# Mutating an antibody Fv against a DUF5615 family PIN-like protein

The target is a DUF5615 family PIN-like protein from Hyphomicrobiales.

Target sequence: MRFLVDAQLPTAVARWISSRGHDAVHVSDLHLQDASDSVIWDLALRESAVIVSKDQDFADRRSRVKMGPQVVWIRIRNSRKAALLARLAEIFTEVEESLLAGETIITAR

Starting Fv, numbered sequentially along each chain: VH: EVQLQQSGAELVKPGASVKLSCTASGFTFRISLIHWVKQRPEQGLEWIGRIVIGLGGTKYDPKFQGKATITADTSSNAAYLQLSSLTSEDTAVYFCARQYTQTTYWGQGTLVTVSS VL: DIVLTQSPASLAVSLGQRATISCRASESVEDDDDDYLHWYQQKPGQPPKLLIYRASNLASGIPTRFSGSGSRTDFTLTINPVEADDVATYYCQQSLDPPLAFGGGTKLEIK

A model of the two together, with the target as the first chain:
């Protein structure tokens, strides 16, 4: 699967998702770290990429439209990078299954 | 396979303009971050600028603002470099490069010769 | 603007020996744990070819005798052992902040 990781998450999240056999990029890889949410949205839609973000606004936008990119909304609170990655490792198989099942918004806690 | 085909060599007079093309073919990479790079004879590589095909976002090195204009056409999967007010300093090979993930694909280069 | 300074400007190395090329950035090219510094090889009459991306990752199809190291501002390309096919000019490039500058280049020759 293809993933686009938003600027508020560490680049390590994109590297970790790629290590699972996916095609994940961080917005810094594309020189888009300062891009608006609308630019990120349009890119993800064009690329059939899943948006991975801490920002509720992507999930809110997705819930209001019929067509859009799938969104993984990261709601893992108050964690350092190592704890964030460890928690993702515990739950990401379920996230992958939900994406393959066609869920449009996946909340990762 | 992604291939970048650049337009043919140009021989132009000082003061003229030229528009170079870079067309992607092969597999469809939907993310298209296209760079333009200048190399004068026996000189190093100079980054001119880049465009995100489909989104229109351009960035330039300040020393090429006013000289270079980068555009794209998503229907033809092509990017363009227009150079204006040509001088002998613009005589160079111009490369396009498509960046995706852990790869960079380069076009073959286009020689522009500015001669009176 | 981030300025990249390569050294040396030229290097002559015997076959089978180690070549070491340095690239120093005027500002850090780091975001998180990634360093947005890349290495290219260019032979006369050819476009550049990617060797190393993000400081230390070997590009597909590149022999393991090429390696990259360093972080933030100080980076090294190592070729060990040097082979005849390695005669070329080598460039570093940063991709964190526009302008996405190249280093001045290092010509590698066989002595």
């Amino acid at each position: 699967m293809r993933f686009l990781v938003d600027a508020q998450l560490p680049t390590a999240v994109a590297r970790w998702i790629s290590s699972r056999g996916h095609d994940a990029v961080h917005v810094s890889d594309l020189h888009l770290q300062d891009a608006s949410d609308s630019v990120i949205w349009d890119l993800a839609l064009r690329e059939s990429a899943v948006i991975v973000s801490k920002d509720q606004d992507f999930a809110d936008r997705r819930s209001r439209v019929k067509m859009g990119p799938q969104v993984v909304w990261i709601r893992i609170r108050n964690s350092r990078k190592a704890a964030l990655l460890a928690r993702l490792a515990e739950i990401f198989t379920e996230v992958e299954e939900s994406l393959l099942a066609g869920e449009t918004i996946i909340t990762a806690r | 396979e992604v291939q970048l085909q650049q337009s043919g060599a140009e021989l132009v007079k000082p003061g003229a303009s030229v528009k170079l093309s870079c067309t992607a073919s092969g597999f469809t990479f939907r993310i298209s971050l296209i760079h333009w790079v200048k190399q004068r004879p026996e000189q190093g590589l100079e980054w001119i600028g880049r465009i995100v095909i489909g989104l229109g976002g351009t960035k330039y090195d300040p020393k090429f603002q006013g000289k270079a204009t980068i555009t794209a056409d998503t229907s033809s999967n092509a990017a363009y470099l227009q150079l204006s007010s040509l001088t002998s300093e613009d005589t160079a090979v111009y490369f396009c490069a498509r960046q995706y993930t852990q790869t960079t694909y380069w076009g073959q280069g286009t020689l522009v010769t500015v001669s009176s | 603007d981030i300025v990249l300074t390569q050294s040396p400007a030229s290097l002559a190395v015997s076959l089978g020996q180690r070549a070491t090329i340095s690239c120093r950035a005027s500002e850090s090219v780091e975001d998180d744990d990634d360093d947005y510094l890349h290495w290219y090889q260019q032979k006369p009459g050819q476009p550049p070819k990617l060797l190393i991306y993000r400081a230390s990752n070997l590009a597909s199809g590149i022999p393991t005798r090429f390696s990259g190291s360093g972080s933030r501002t100080d980076f090294t390309l190592t070729i060990n052992p040097v082979e005849a096919d390695d005669v070329a000019t080598y460039y570093c490039q940063q991709s964190l902040d526009p302008p996405l500058a190249f280093g001045g280049g290092t010509k590698l020759e066989i002595k």

All structures and outcomes here come from computational prediction, and none has been measured.

## 1. Light-chain positions 31 and 95

The first mutant combines light-chain D to L at position 31 (CDR-L1) with S to L at position 95 (CDR-L3). Predicted affinity is higher, and it becomes the current lead.

Light-chain L31 gives up the aspartate's hydrogen bonds to target T11 and S28 but still rests against T11. Position 95 keeps its backbone hydrogen bond to target H31, and heavy-chain R50 gains bonds to that histidine and the target L30 backbone. Removing a charge from a very acidic loop may help, but neither mutation is tested alone.

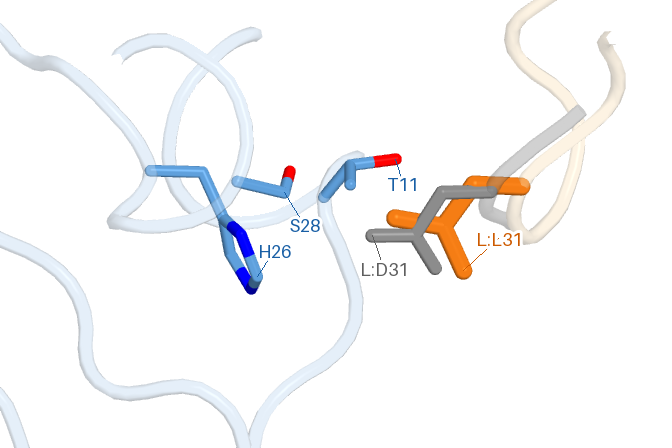
Light-chain D to L at position 31 with target T11, H26 and S28; in close-ups the old side chain is gray, the new one orange and target residues blue. Only one of the repeated predictions is pictured each time, with dashes for its possible hydrogen bonds; the text goes by what most predictions agree on, which may be fewer bonds.

## 2. Light-chain position 95

Changing light-chain L to I at position 95 is predicted to weaken binding, so the leucine stays.

The backbone hydrogen bond to target H31 passes to neighboring light-chain L96, and heavy-chain R50 loses its bond to the same histidine. Isoleucine branches close to the backbone and may disturb a loop geometry that serine and leucine both allow.

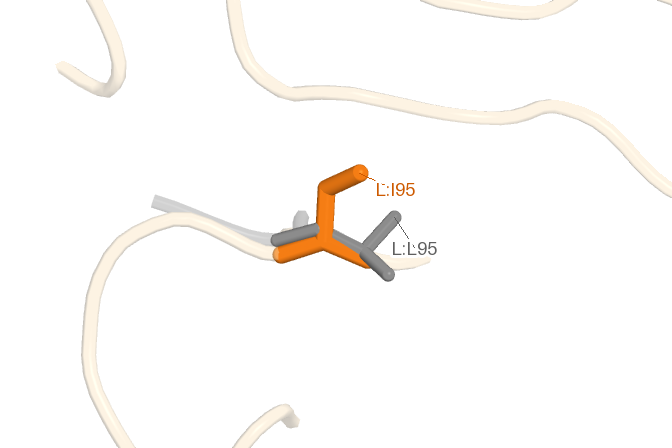
Light-chain L to I at position 95, with no target residue near enough to show.

## 3. Heavy-chain position 29

With heavy-chain F to I at position 29, in CDR-H1, predicted affinity is about the same, and the current lead stands.

The phenylalanine only grazes target E47, and the isoleucine makes no lasting contact. There is apparently little here to lose.

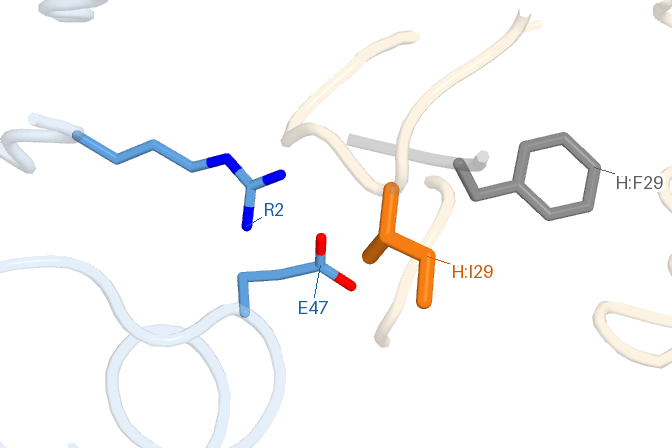
Heavy-chain F to I at position 29, with target R2 and E47.

## 4. Heavy-chain positions 30 and 50, light-chain position 36

This mutant carries heavy-chain R to Y at position 30, heavy-chain R to I at position 50 and light-chain Y to N at position 36. Predicted affinity hardly moves, and none is kept.

Heavy-chain Y30 lies against target R2, relieving a like-charge pairing but sacrificing a salt bridge to target D23. Heavy-chain I50 cannot hydrogen-bond through its side chain to target L30 or H31, and light-chain N36 loses the tyrosine's bonds to target R15, S28 and D29. Either these bonds are worth little or the charge relief offsets them.

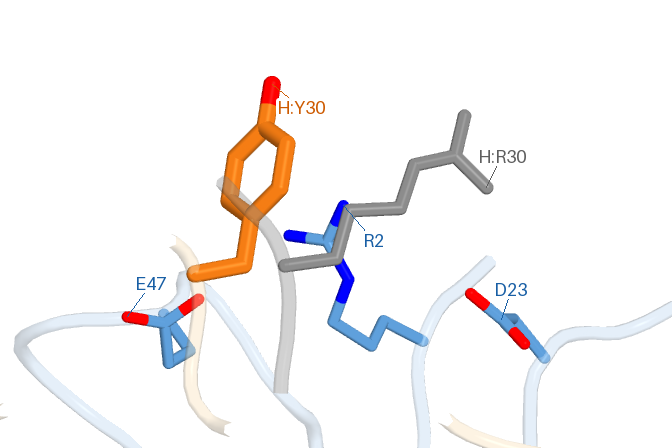
Heavy-chain R to Y at position 30, with target R2, D23 and E47.

## 5. Light-chain position 36

Light-chain Y to D at position 36 lowers predicted affinity and is dropped.

The short aspartate loses the hydrogen bonds to target R15, S28 and D29, along with the ring's packing against D29. Asparagine loses these too without a net penalty, albeit alongside other mutations, so the extra cost may come from bringing negative charge toward target D29.

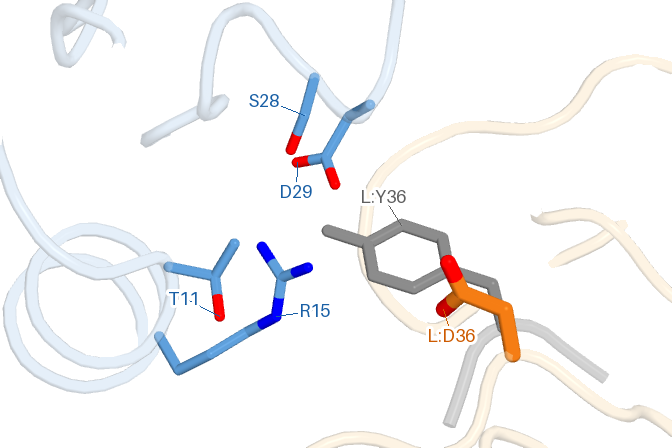
Light-chain Y to D at position 36, with target T11, R15, S28 and D29.

## 6. Heavy-chain position 31

Heavy-chain I to L at position 31, in CDR-H1, is predicted to strengthen binding. This mutant is now the current lead.

Both residues touch target V25 and E47 and make a backbone hydrogen bond to E47. Leucine trades contact with target L30 for R2 and L43. Its branch lies farther from the backbone, which probably suits this largely nonpolar patch between the target's strands and helix.

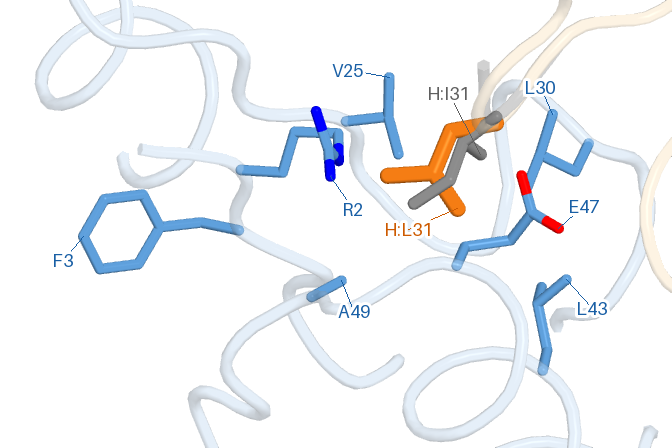
Heavy-chain I to L at position 31, among target R2, V25, L30, L43 and E47.

## 7. Heavy-chain position 100, light-chain position 96

Heavy-chain Y to N at position 100 and light-chain L to I at position 96 together leave predicted affinity essentially unchanged. Neither is carried forward.

In CDR-H3, the asparagine loses the tyrosine's hydrogen bond and packing with target D23. Light-chain position 96 only brushes the target with either side chain. The D23 contact looks dispensable, though compensation cannot be excluded.

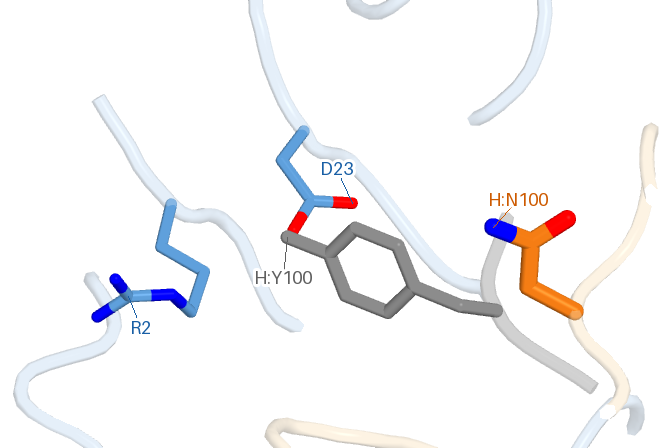
Heavy-chain Y to N at position 100, with target R2 and D23.

## 8. Light-chain position 34

Predicted affinity is much lower after light-chain D to Y at position 34, so the aspartate is retained.

Its carboxylate hydrogen-bonds to target T11 and forms a salt bridge with R15 on the same helix. Tyrosine does neither and settles against target A12, while light-chain L31 and D32 lose their packing with T11. The aspartate appears to anchor this stretch of CDR-L1.

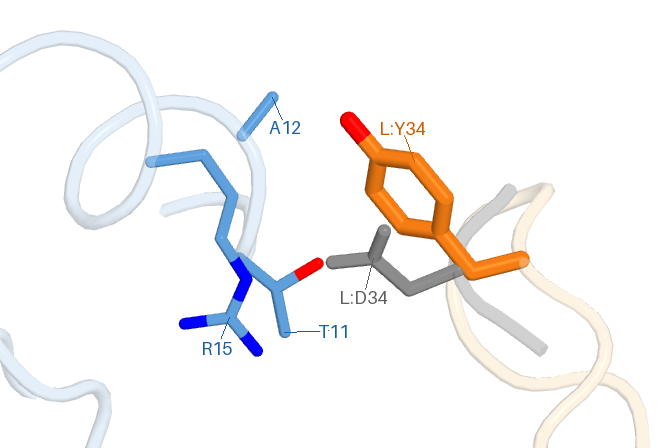
Light-chain D to Y at position 34, with target T11, A12 and R15.

## 9. Heavy-chain position 32

The next mutation, heavy-chain S to T at position 32, is predicted to weaken binding and is set aside.

Both residues make only glancing contact with target L30, so direct contacts do not explain the result. The added methyl might crowd CDR-H1.

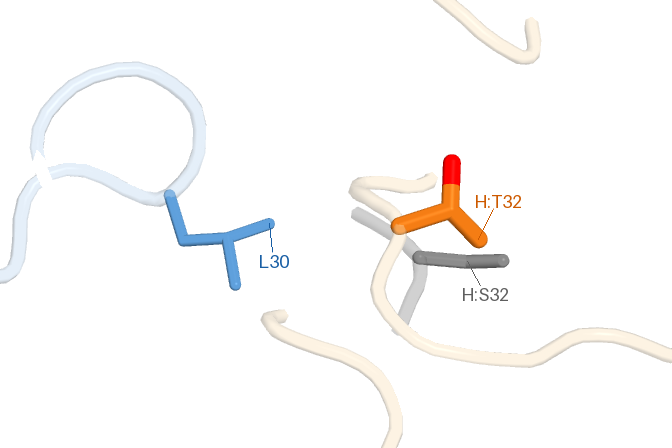
Heavy-chain S to T at position 32, beside target L30.

## 10. Heavy-chain position 33

For heavy-chain L to N at position 33, predicted affinity is far lower. The current lead keeps its leucine.

Asparagine still touches target L30 and even adds a hydrogen bond to target H31. However, heavy-chain R50 loses its own bond to that histidine, and heavy-chain L31 loses its backbone bond to target E47. Burying an amide against a leucine is probably costly, and the new bond seems poor compensation.

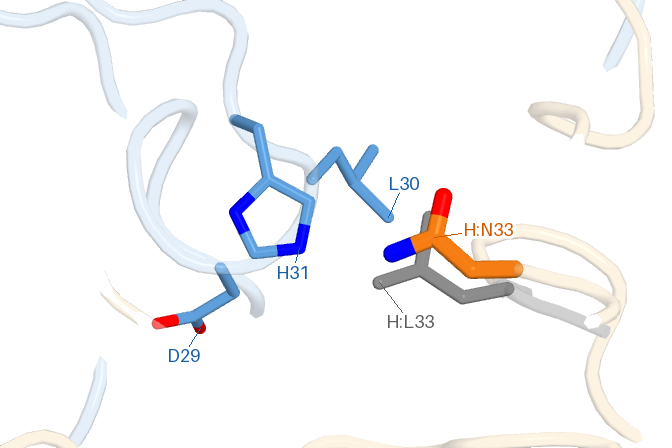
Heavy-chain L to N at position 33, with target D29, L30 and H31.

## 11. Light-chain position 36

Light-chain Y to F at position 36 makes no appreciable difference to predicted affinity, and the current lead is unchanged.

Without the hydroxyl, the hydrogen bonds to target R15 and D29 disappear, and the ring leans on target S28 instead of D29. Those bonds evidently add little, perhaps because water satisfies the same groups about as well.

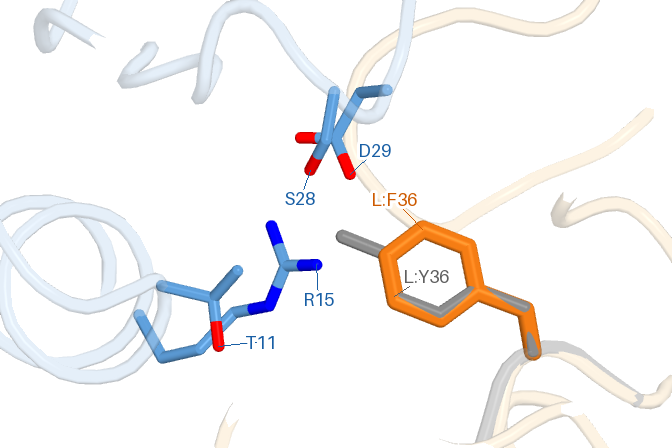
Light-chain Y to F at position 36, with target T11, R15, S28 and D29.

## 12. Heavy-chain positions 31 and 55, light-chain position 31

Here heavy-chain L to T at position 31 joins heavy-chain L to N at position 55 and light-chain L to N at position 31. Predicted affinity is lower, and all are discarded.

The Fv shifts on the target. Heavy-chain T31 loses the packing with target R2, V25, L43 and E47, making only a backbone bond to R46. Heavy-chain N55 lacks the leucine's close fit against target L32, V39 and L43, while light-chain N31 swaps target T11 packing for a hydrogen bond to S28. Lost hydrophobic contact is the likely cause, though the blame cannot be apportioned.

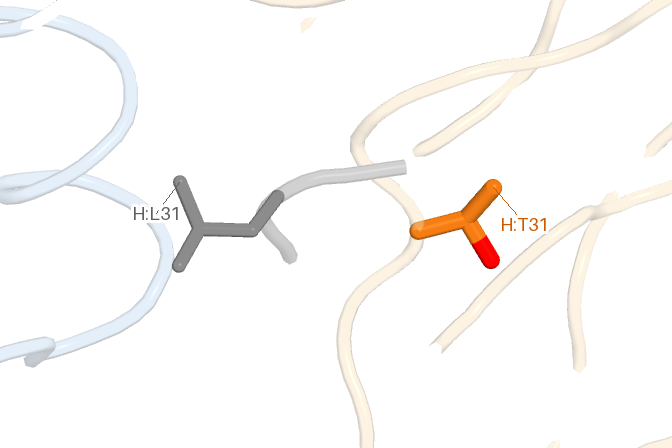
Heavy-chain L to T at position 31, with the old binder laid onto the new pose and no target residue near enough to show.

## 13. Heavy-chain position 29, light-chain positions 33 and 54

This mutant has heavy-chain F to Y at position 29, light-chain D to E at position 33 and light-chain R to P at position 54. Predicted affinity holds level, and the mutant is not adopted.

Heavy-chain Y29 reaches target D23, and light-chain E33 preserves the salt bridge to target K81. The proline in CDR-L2 removes both packing and a like-charge encounter with target R15, which heavy-chain Q102 now engages. These changes may each be minor, or they may cancel.

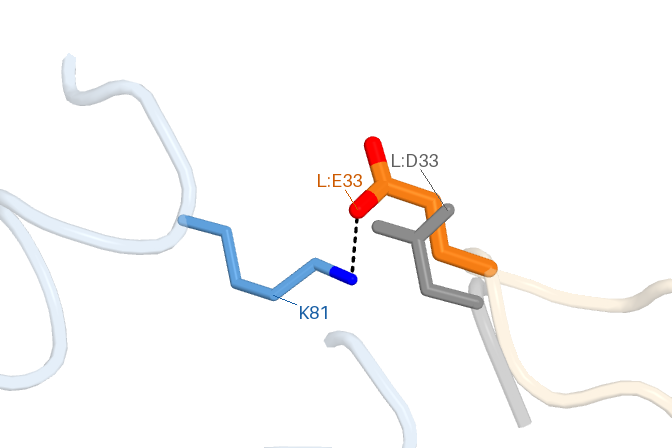
Light-chain D to E at position 33, with target K81.

## 14. Light-chain position 100

Replacing light-chain L with G at position 100, in CDR-L3, is predicted to weaken binding, so the leucine remains.

Its side chain sits against target H31, a contact glycine cannot supply. The histidine probably benefits from that nonpolar support, and glycine may also loosen the loop.

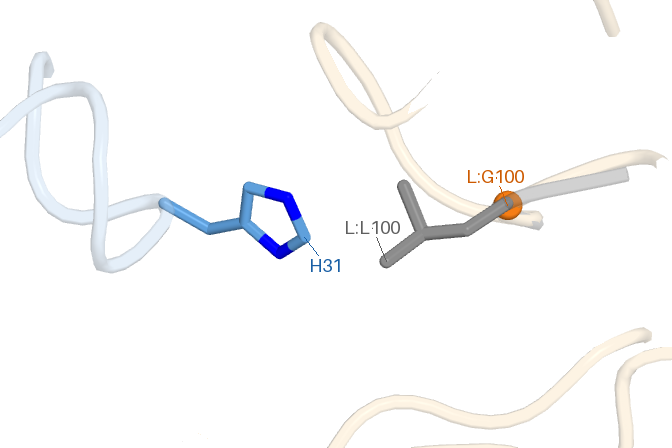
Light-chain L to G at position 100, with target H31.

## 15. Heavy-chain position 31, light-chain position 98

When heavy-chain L to Y at position 31 is paired with light-chain P to N at position 98, predicted affinity falls sharply. Neither is kept.

The tyrosine retains target L43 and E47 but loses R2 and V25, and heavy-chain G54 loses its backbone bond to target R46. Light-chain N98 still touches target H31 and adds a hydrogen bond to it. The aromatic ring may be too bulky, or CDR-L3 may need the proline's rigidity; this mutant cannot separate the two.

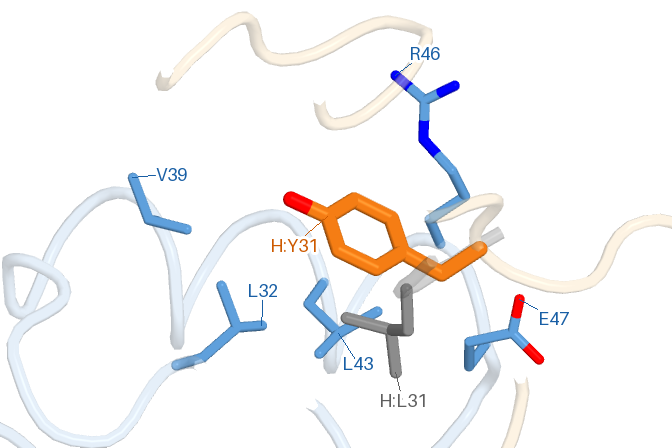
Heavy-chain L to Y at position 31, with the old binder laid onto the new pose, near target L32, V39, L43, R46 and E47.

## 16. Heavy-chain position 52

Predicted affinity is higher with heavy-chain V to L at position 52, in CDR-H2, and this becomes the current lead.

Valine scarcely reaches target L30, whereas the longer leucine nestles against both L30 and L32. Heavy-chain L55 moves from target L32 and V39 toward D42. The extra carbon plausibly fills a hydrophobic gap.

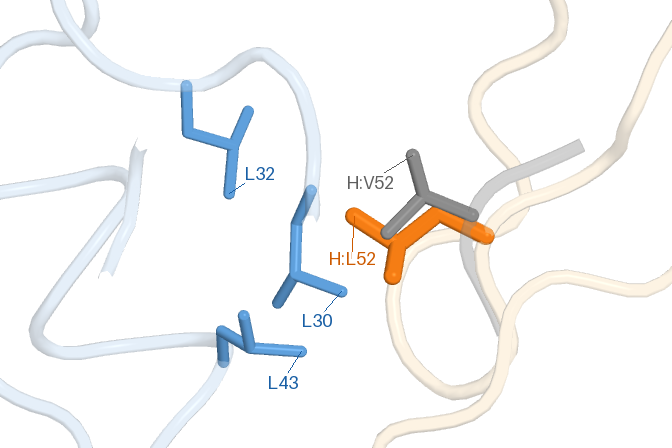
Heavy-chain V to L at position 52, with target L30, L32 and L43.

## 17. Heavy-chain position 53, light-chain positions 30 and 36

Heavy-chain I to R at position 53 comes with light-chain E to D at position 30 and light-chain Y to F at position 36. The combination is predicted to strengthen binding and takes over as the current lead.

Where isoleucine only skims target L43 and E47, arginine lies along E47 and forms a salt bridge with it. Heavy-chain L31 also picks up target V25 and A49. Light-chain position 30 stays clear of the target, and light-chain F36 again trades hydrogen bonds for contact with target S28. The salt bridge is a plausible source of the gain, but the arginine is never tested alone.

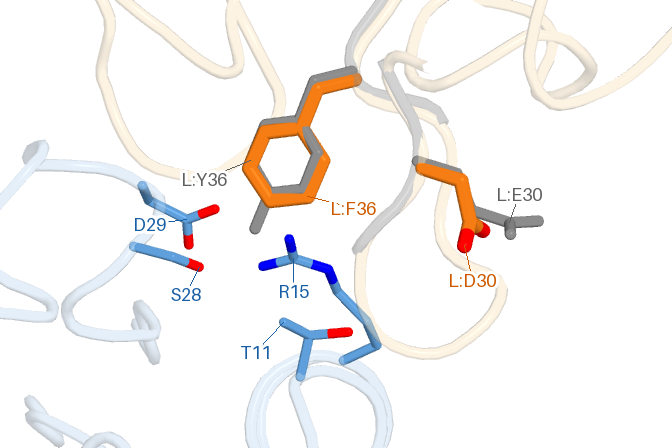
Light-chain Y to F at position 36 and E to D at position 30, with target T11, R15, S28 and D29.

## 18. Light-chain position 33

Light-chain D to M at position 33 gives a much lower predicted affinity and is not retained.

The salt bridge to target K81 is lost, leaving only a faint contact, and several heavy-chain contacts slip too. Glutamate preserves the bridge and is tolerated in mutant 13, so negative charge probably matters more than exact length.

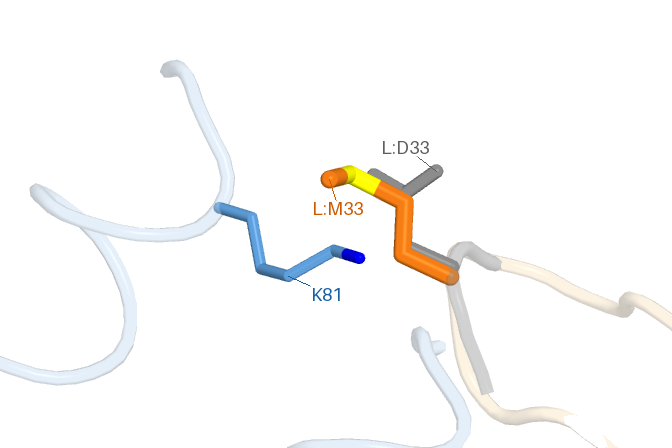
Light-chain D to M at position 33, with target K81.

## The final design and what the target wants

The best design is mutant 17, with a confidently modelled interface and a predicted affinity far higher than the starting Fv's. Relative to the start, it carries heavy-chain L31, L52 and R53, and light-chain D30, L31, F36 and L95.

Final sequence: VH: EVQLQQSGAELVKPGASVKLSCTASGFTFRLSLIHWVKQRPEQGLEWIGRILRGLGGTKYDPKFQGKATITADTSSNAAYLQLSSLTSEDTAVYFCARQYTQTTYWGQGTLVTVSS VL: DIVLTQSPASLAVSLGQRATISCRASESVDLDDDDFLHWYQQKPGQPPKLLIYRASNLASGIPTRFSGSGSRTDFTLTINPVEADDVATYYCQQLLDPPLAFGGGTKLEIK

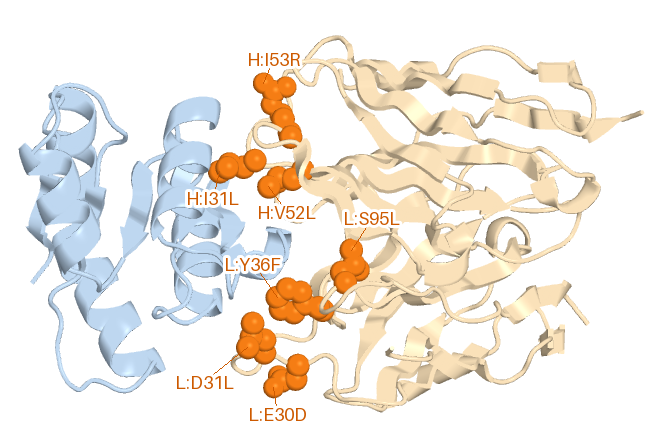
The final complex, with the target pale blue, the binder pale orange and side chains that differ from the start as orange spheres.

The predictions favor leucines against the target's hydrophobic patch of V25, L30, L32 and L43. Heavy-chain positions 31, 33 and 52 give the clearest evidence, and position 55 probably belongs with them. Around target H31, they favor leucine at light-chain positions 95 and 100.

They also favor complementary charges: aspartate at light-chain position 34 for target T11 and R15, an acid at light-chain position 33 for target K81 and, less certainly, arginine at heavy-chain position 53 for target E47. Light-chain position 36 accepts tyrosine or phenylalanine.

The predictions argue against neutralizing those acidic anchors, putting polar residues on the hydrophobic patch, placing aspartate at light-chain position 36, or adding beta-branching at heavy-chain position 32 or light-chain position 95. On this surface, a well-fitted nonpolar side chain or a matched charge appears to count for more than an extra hydrogen bond.